# Editing an antibody against an (S)-ureidoglycine aminohydrolase cupin protein

The target is an (S)-ureidoglycine aminohydrolase cupin domain-containing protein from Micrococcaceae.

Target sequence: MNTSTAPDPAPVRHRQRRTINTARIVLEHDPVPPGHVPGEPSSAAKRLGEIFGVEIGLWEMSQGAMSDVEAEELFVVLSGSATVQVHATNGFEAAELRLMPGTVCHLSEGMHTTWTLHEPLRKMYLVSAD

Starting antibody Fv, with heavy (H:) and light (L:) chains each numbered sequentially: VH: EVQLVQSGAEVKKPGSSVKVSCKASGYLLRSKIISWVRQAPGQGLEWMGEIFPKFRLKYYAQKFQGRVTITADESTSTAYMELSSLRSEDTAVYYCARAAGITGALLYWGQGTLVTVSS VL: NFMLTQPHSVSESPGKTVTISCTRSSGSIGDNSVQWYQQRPGSAPTTVIYRDSNRPSGVPDRFSGSIDSSSNSASLTISGLKTEDEADYYCQSVDDDIYTVVFGGGTKLTVL

Predicted starting complex, target first:
């Protein structure tokens, strides 16, 4: 079918790629604040896409520990392992979450957590863009 | 209710730096993206950069790379934009806004901060 | 990266309908969501349309957004025009390859 007999197709919405192999993405890390202690863990992130008001991205951190106050988030662990202690504060019950590749986890906004990474960990996160 | 309240107007000399603050309330600063946009007198909107504090994810417009630094202090719920090596063409109103991820939708805006650069 | 081009000004009478265009210079308009902002003199911008056609809470339904793939443009349409609609309007999108937020040059709407 030649182009002279058909209307020009509507532009295709390109979300950069239909497939993304996250295992091939290399990220530049920055020190986890504050960066004044030798051997501090480092982390990196990259946005991958968005649909229905949900942002999907990568996050990774080197071996080490950090404490955090969480945003509303779903994630899947792609590599590595960690233990996340959810503290009994801000209306949340204490919990210990074990993370390994394939783990899907939901963190609620306002959870206070301590992450202990037993090895470098990479996760794909899903957060509200709104 | 979500609010972004910015620091007051500033008058600066060429070659100096300015640091504009943006205090967020009604949500956790770390959980959302803060974007910085400026508007020179009589001109349009110009994106400068953004930060997603939870993931330490930062992007800067190419024009400002090397001169702009965007940071967040989660303990005070305040984001900052610092612009160095100021020139007269940097005279503008500087806005912070809460952005939606890859879409870049700026859903909530600060009131703006006038920075005047004059000799 | 791409540019977004808007008419410099448009005018129309109260009660009528106006359409403000936003044409993307390269790549497809449909690749990335388009937002629209209203800015009254001396005020910060406010969002009237996001993700092509959604209205934030409090924005009247007489504001609508659309995408026209054939002209590679987005449009903001304001029906039932009111004098309070007199403002500058900016379209905005994102180039997610280099991650840059792109604004159109702005359109001054005059309600006569």
């Amino acid at each position: 079918m030649n182009t002279s007999t058909a209307p020009d197709p509507a532009p295709v919405r390109h979300r950069q790629r239909r497939t993304i192999n996250t295992a091939r993405i290399v990220l530049e890390h920055d020190p986890v604040p504050p960066g004044h202690v030798p051997g501090e863990p480092s982390s990196a992130a990259k946005r991958l896409g968005e649909i229905f008001g949900v942002e999907i991205g990568l996050w990774e951190m080197s071996q080490g520990a950090m404490s955090d106050v969480e945003a509303e988030e779903l994630f899947v662990v792609l590599s590595g392992s960690a233990t996340v202690q959810v503290h009994a504060t801000n209306g949340f019950e204490a919990a210990e979450l074990r993370l390994m590749p394939g783990t899907v986890c939901h963190l609620s906004e306002g959870m206070h957590t301590t992450w202990t990474l037993h090895e470098p960990l990479r996760k794909m996160y899903l957060v509200s863009a709104d | 209710e979500v609010q972004l309240v910015q620091s007051g107007a500033e008058v600066k000399k060429p070659g100096s730096s300015v640091k504009v603050s943006c205090k967020a309330s009604g949500y956790l600063l770390r959980s959302k993206i803060i974007s910085w946009v400026r508007q020179a007198p009589g001109q349009g909107l110009e994106w400068m950069g953004e930060i997603f504090p939870k993931f330490r994810l930062k992007y800067y417009a190419q024009k400002f790379q090397g001169r702009v630094t965007i940071t967040a202090d989660e303990s005070t719920s305040t984001a900052y934009m610092e612009l160095s090596s100021l020139r007269s063409e940097d005279t503008a109103v500087y806005y912070c806004a809460r952005a939606a991820g890859i879409t870049g939708a700026l859903l909530y805006w600060g009131q703006g901060t006038l920075v005047t650069v004059s000799s | 990266n791409f540019m977004l081009t808007q008419p410099h000004s448009v005018s129309e009478s109260p009660g009528k309908t106006v359409t403000i265009s936003c044409t993307r210079s390269s790549g497809s308009i449909g690749d990335n969501s388009v937002q629209w902002y209203q800015q009254r003199p001396g005020s910060a911008p406010t969002t009237v349309i996001y993700r092509d056609s959604n209205r934030p809470s409090g924005v009247p339904d007489r504001f609508s957004g659309s995408i026209d793939s054939s002209s590679n443009s987005a449009s903001l349409t304001i029906s039932g025009l009111k004098t309070e609609d007199e403002a500058d309007y900016y379209c905005q999108s994102v180039d997610d390859d280099i991650y840059t937020v792109v604004f159109g040059g702005g359109t001054k709407l005059t309600v006569l």

All structures and binding effects described here are predicted by computation, and none is measured.

## Trial 1

H:Gly101, in CDR-H3, lightly brushes the target's Arg47, Glu50, Glu55 and Ala129. What comes of changing H:glycine 101 to aspartate?

Predicted binding is far weaker than for the parent, meaning the best design so far, and the edit is dropped. No reliable pose emerges. A side chain may not fit here, and the nearby glutamates could also repel an acidic one.

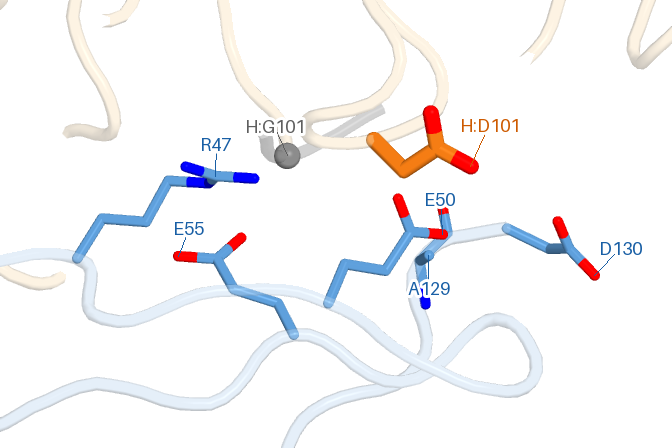
H:glycine 101 to aspartate, with the old residue gray, the new one orange, and target Arg47, Glu50, Glu55 and Ala129 blue. Throughout, dashed lines are the polar contacts of just the one model drawn; a bond that most other predictions lack is treated as absent in the text.

## Trial 2

H:Glu50 forms a salt bridge with target Arg47, as L:Arg51 does with target Glu50. H:Arg98 hydrogen-bonds to the backbone of target Asp130, while H:Ile102 rests against target Arg47 and Gly49 and bonds through its backbone to target Glu50. What if we change H:glutamate 50 to valine, H:arginine 98 to alanine, H:isoleucine 102 to tryptophan and L:arginine 51 to tyrosine?

The design ranks far worse, and the parent stays. The antibody cannot be placed with confidence. Removing complementary charges is a plausible cause, but it cannot be separated from the other changes.

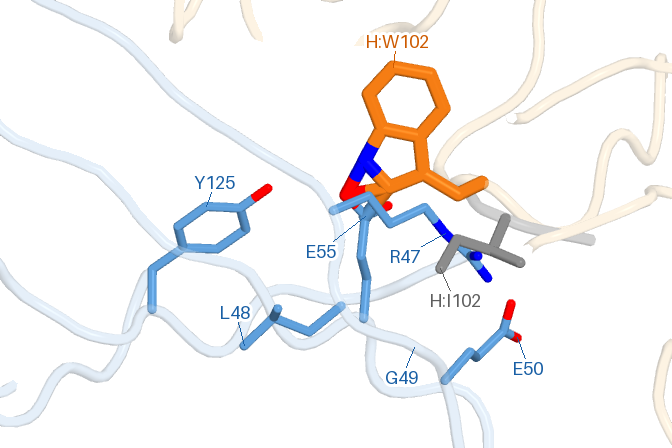
H:isoleucine 102 to tryptophan, beside target Arg47, Gly49 and Glu50.

## Trial 3

H:Ser31 lies against target Ala71, and H:Phe55 against target Trp59, Tyr125 and Val127. The H:Thr103 backbone bonds to target Glu50, and L:Asp96 grazes target Gln16. How does the design respond to changing H:serine 31 to methionine, H:phenylalanine 55 to isoleucine, H:threonine 103 to valine and L:aspartate 96 to glycine?

Predicted binding weakens, so these edits are discarded. The pose is too uncertain to read. Isoleucine may cover the hydrophobic patch less well than a ring, though any of the edits could be responsible.

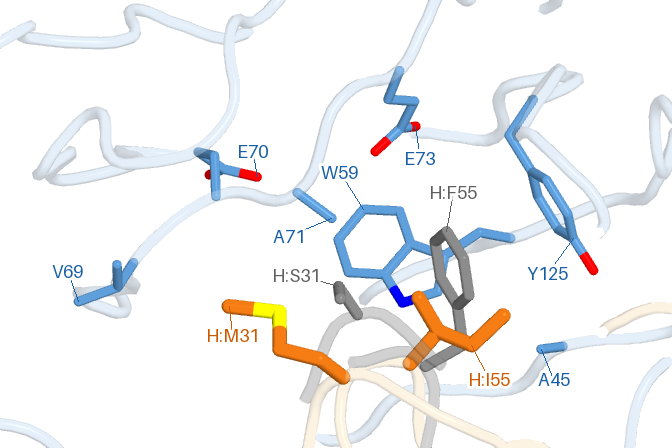
H:phenylalanine 55 to isoleucine and H:serine 31 to methionine, with target Trp59, Ala71 and Tyr125.

## Trial 4

L:Asp97, in CDR-L3, has no lasting contact with the target. Does changing L:aspartate 97 to tryptophan matter?

It ranks worse, and aspartate stays. There is no dependable pose, and the contacts do not explain the loss.

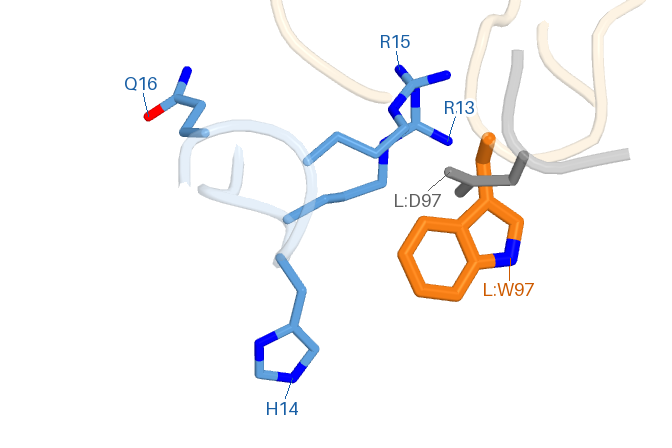
L:aspartate 97 to tryptophan, with target Arg13, His14, Arg15 and Gln16.

## Trial 5

In CDR-H2, H:Phe55 sits on the target's Trp59, Tyr125 and Val127. What follows from changing H:phenylalanine 55 to tyrosine?

Predicted binding is stronger, and this design becomes the parent. The ring now meets target Ala45, Trp59, Lys123 and Tyr125, with hydrogen bonds to target Glu73 and Lys123. H:Leu57 loses its packing against target Arg47. The likely benefit is a hydroxyl that reaches charged neighbours while the ring keeps its aromatic partners.

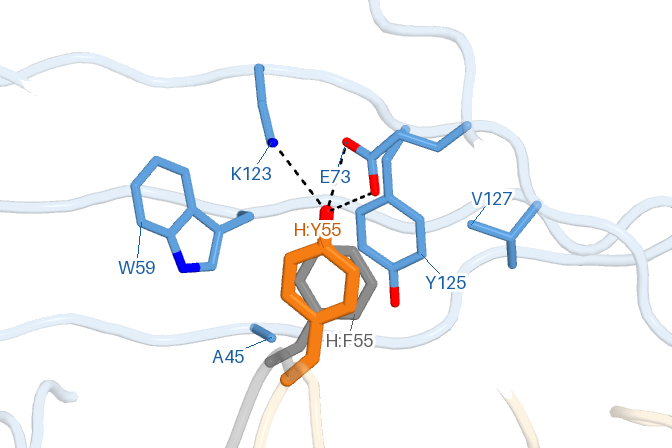
H:phenylalanine 55 to tyrosine, among target Trp59, Glu73, Lys123 and Tyr125.

## Trial 6

H:Arg30, in CDR-H1, forms a salt bridge with target Asp68, and it both touches target Val69 and bonds to that residue's backbone. What happens on changing H:arginine 30 to threonine?

The variant ranks worse and is set aside. Threonine only skims target Val69, while H:Lys54 trades a salt bridge with target Glu73 for one with target Asp68. Threonine is probably too short to make arginine's polar contacts.

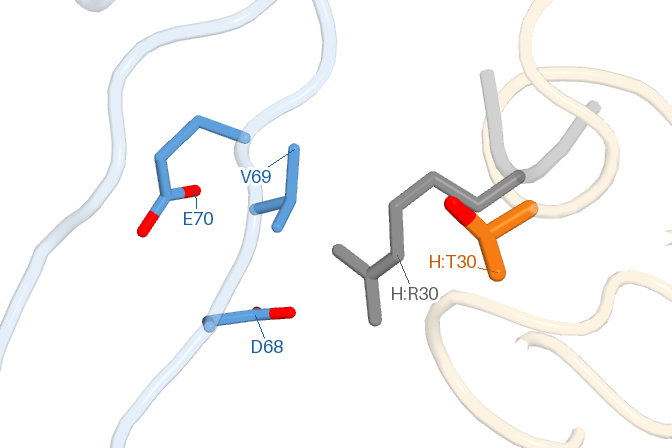
H:arginine 30 to threonine, near target Asp68, Val69 and Glu70.

## Trial 7

H:Ser31 contacts target Ala71, and H:Tyr59 leans on target Arg47. H:Arg98 and L:Asn32 only just reach target Asp130 and Arg15, respectively. What is the effect of changing H:serine 31 to glycine, H:tyrosine 59 to arginine, H:arginine 98 to histidine and L:asparagine 32 to aspartate?

Predicted binding is much weaker, leaving the parent in place. No trustworthy pose is found. A positive charge beside target Arg47 could be repelled, but this trial does not isolate that edit.

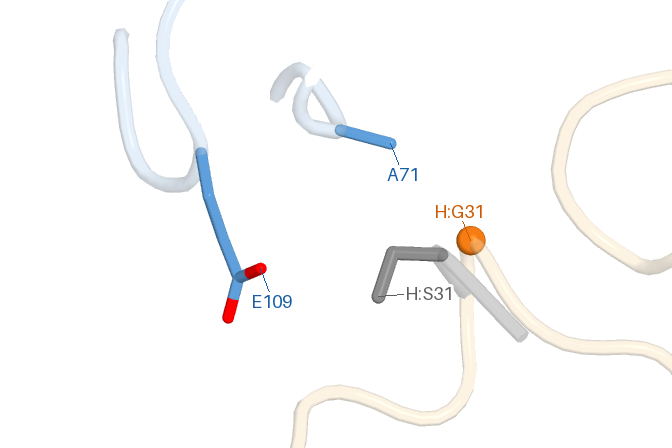
H:serine 31 to glycine, with target Ala71 and Glu109.

## Trial 8

H:Arg30 still pairs with target Asp68 and bonds to the backbone of target Val69. How does changing H:arginine 30 to asparagine fare?

It ranks better and is carried forward. Asparagine hydrogen-bonds to target Asp68 and the Val69 backbone, while H:Thr103 loses its packing on target Glu50. H:Lys54 switches partners just as it does with threonine, so that switch alone cannot explain the gain. Well-placed hydrogen bonds seem to matter more than charge at position H:30.

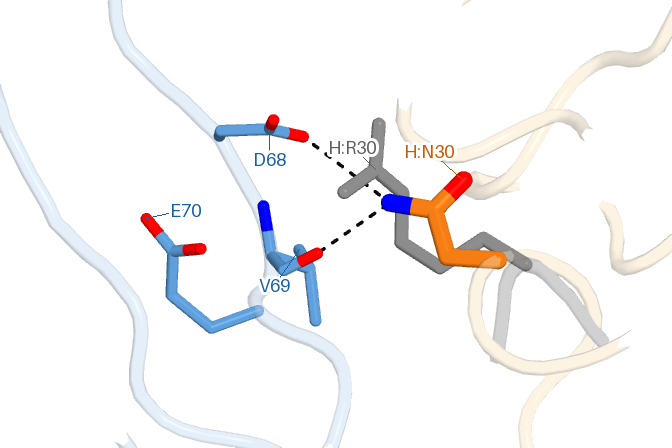
H:arginine 30 to asparagine, near target Asp68, Val69 and Glu70.

## Trial 9

In the parent, L:Tyr99 of CDR-L3 lies against target Arg47. What does changing L:tyrosine 99 to tryptophan do?

Predicted binding strengthens, and the edit joins the parent. Tryptophan also rests on target Arg47, H:Tyr59 gains a hydrogen bond to that residue's backbone, and H:Tyr55 loses contact with target Ala45. The broader ring may offer arginine a better surface for cation–π interaction.

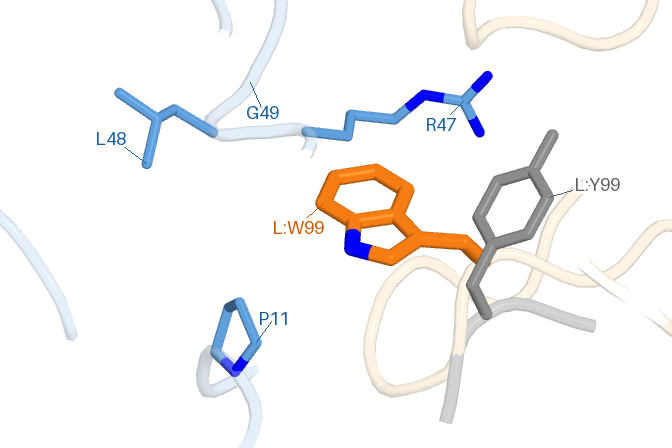
L:tyrosine 99 to tryptophan, with target Pro11, Arg47, Leu48 and Gly49.

## Trial 10

H:Asn30 bonds to target Asp68 and Val69, and H:Tyr55 to target Glu73 and Lys123. H:Ile102 touches target Arg47, Glu50 and Glu55, while L:Gly30 has no steady partner. Where do we land by changing H:asparagine 30 to arginine, H:tyrosine 55 to phenylalanine, H:isoleucine 102 to threonine and L:glycine 30 to arginine?

This combination ranks worse and is not kept. H:Arg30 regains its salt bridge with target Asp68, and H:Phe55 lacks tyrosine's hydrogen bonds. H:Thr102 swaps packing on target Glu50 for an extra hydrogen bond, and L:Arg30 finds no lasting contact. Undoing earlier gains may contribute, but the individual effects are unresolved.

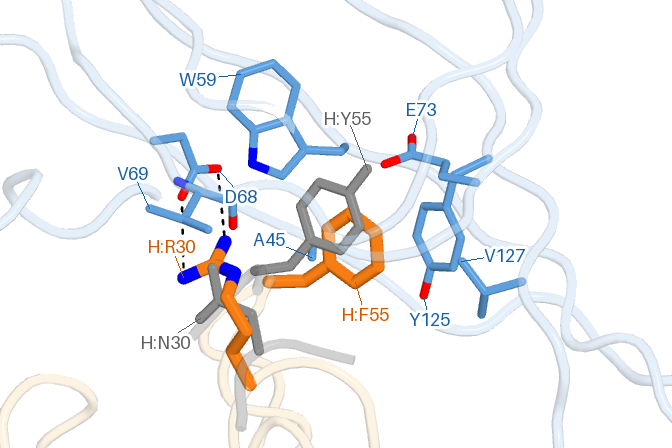
H:tyrosine 55 to phenylalanine and H:asparagine 30 to arginine, with target Trp59, Asp68, Val69, Glu73 and Tyr125.

## Trial 11

H:Ile102, in CDR-H3, presses against target Arg47, Glu50 and Glu55, and its backbone bonds to target Glu50. What about changing H:isoleucine 102 to valine?

Predicted binding is about the same, and the parent is retained. Valine keeps these contacts except the one with target Glu55, suggesting that isoleucine's extra carbon adds little.

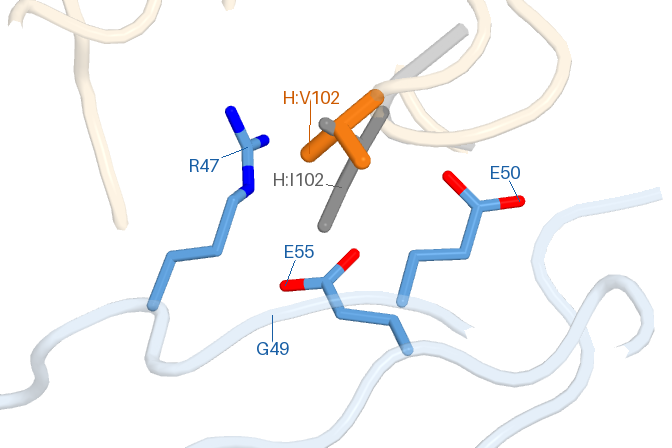
H:isoleucine 102 to valine, beside target Arg47, Gly49, Glu50 and Glu55.

## Trial 12

H:Gly101 now shares a backbone-to-backbone hydrogen bond with target Ala129. What results from changing H:glycine 101 to proline?

The design ranks far worse, so glycine remains. Proline touches target Glu55 and Ala129 without that bond, and H:Ile102 and H:Thr103 lose their backbone bonds to target Glu50. Since aspartate also fares badly here, the loop probably depends on glycine's small size or backbone freedom.

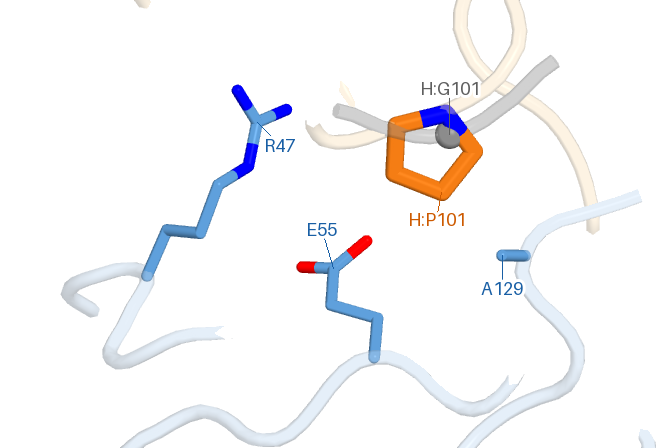
H:glycine 101 to proline, with target Arg47, Glu55 and Ala129.

## Trial 13

H:Tyr59, in CDR-H2, lies along target Arg47 and hydrogen-bonds to its backbone. How does changing H:tyrosine 59 to leucine turn out?

Predicted binding is far weaker, and the edit is dropped. Leucine scarcely reaches target Arg47, H:Leu57 loses contact with that same residue, and H:Thr103 loses its backbone bond to target Glu50. Tyrosine's flat ring and hydroxyl apparently supply something that hydrophobicity alone cannot.

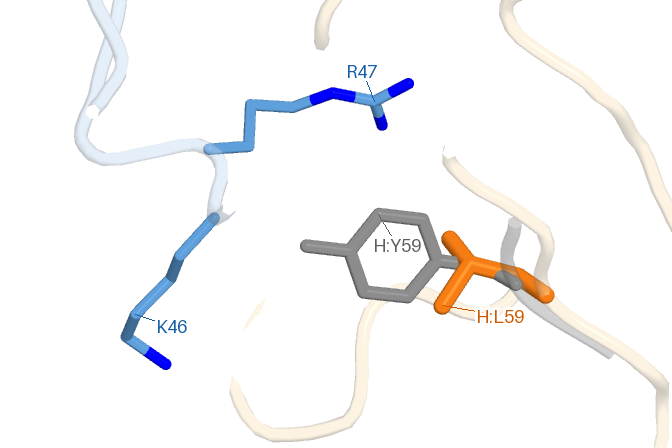
H:tyrosine 59 to leucine, beside target Lys46 and Arg47.

## Trial 14

H:Tyr55 rests on target Trp59 and Tyr125 and bonds to target Glu73 and Lys123. H:Ile102 and H:Thr103 both touch target Glu50 and bond to it through their backbones, while H:Leu106 has no consistent target contact. What happens when we change H:tyrosine 55 to phenylalanine, H:isoleucine 102 to valine, H:threonine 103 to serine and H:leucine 106 to methionine?

The design ranks better, and all four edits are kept. H:Phe55 contacts target Trp59, Glu73, Tyr125 and Val127, and H:Val102 contacts target Arg47, Gly49 and Glu50. H:Ser103 only grazes target Glu50, and H:Met106 has no steady partner.

The backbone bonds to target Glu50 and Ala129 disappear, but H:Gly101 and L:Trp99 gain hydrogen bonds to target Arg47. The loops may settle more favorably around that arginine, though no single edit can take the credit.

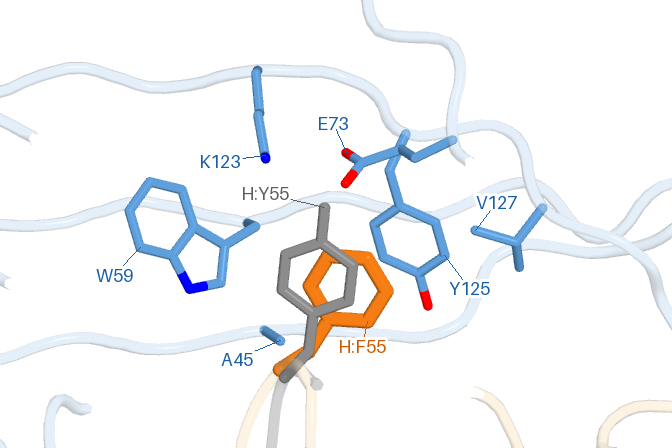
H:tyrosine 55 to phenylalanine, among target Trp59, Glu73, Tyr125 and Val127.

## What this target wants from a binder

The design from trial 14 is the best overall, ranking far better than the start with a confidently predicted interface. Its new residues are H:Asn30, H:Val102, H:Ser103, H:Met106 and L:Trp99.

Final sequence: VH: EVQLVQSGAEVKKPGSSVKVSCKASGYLLNSKIISWVRQAPGQGLEWMGEIFPKFRLKYYAQKFQGRVTITADESTSTAYMELSSLRSEDTAVYYCARAAGVSGAMLYWGQGTLVTVSS VL: NFMLTQPHSVSESPGKTVTISCTRSSGSIGDNSVQWYQQRPGSAPTTVIYRDSNRPSGVPDRFSGSIDSSSNSASLTISGLKTEDEADYYCQSVDDDIWTVVFGGGTKLTVL

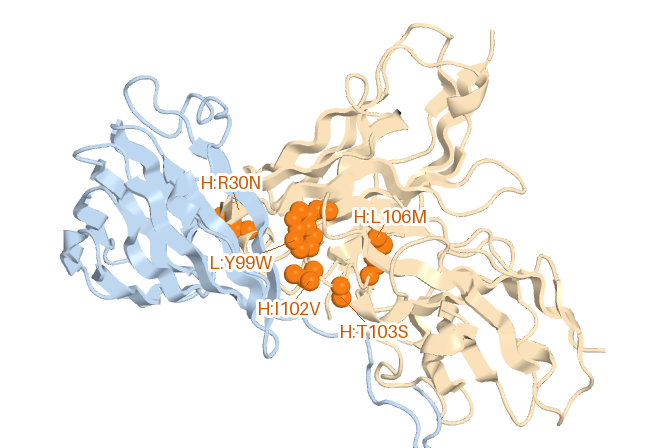
The whole final complex, with the target pale blue, the binder pale orange and side chains that differ from the start as orange spheres.

The predictions favor a binder that surrounds the target's Arg47 with aromatic rings from H:Tyr59 and L:Trp99, a negative charge from H:Glu50, and aliphatic packing from H:Leu57 and either valine or isoleucine at H:102. Further salt bridges join L:Arg51 to target Glu50, H:Lys54 to target Asp68 and Glu70, and L:Asp96 to target Arg15, although none is tested alone.

At the target's Trp59, Tyr125 and Val127 patch, the predictions favor an aromatic ring at H:55. Tyrosine ranks better as a single edit, yet phenylalanine appears in the best combination. Facing target Asp68 and Val69, position H:30 does best with asparagine's hydrogen-bonding amide, ahead of arginine and then threonine.

The clearest edits to avoid are replacing H:Gly101 with aspartate or proline and exchanging H:Tyr59 for leucine. Tryptophan at L:97 also weakens predicted binding, so even a position without steady target contact is not necessarily free to change.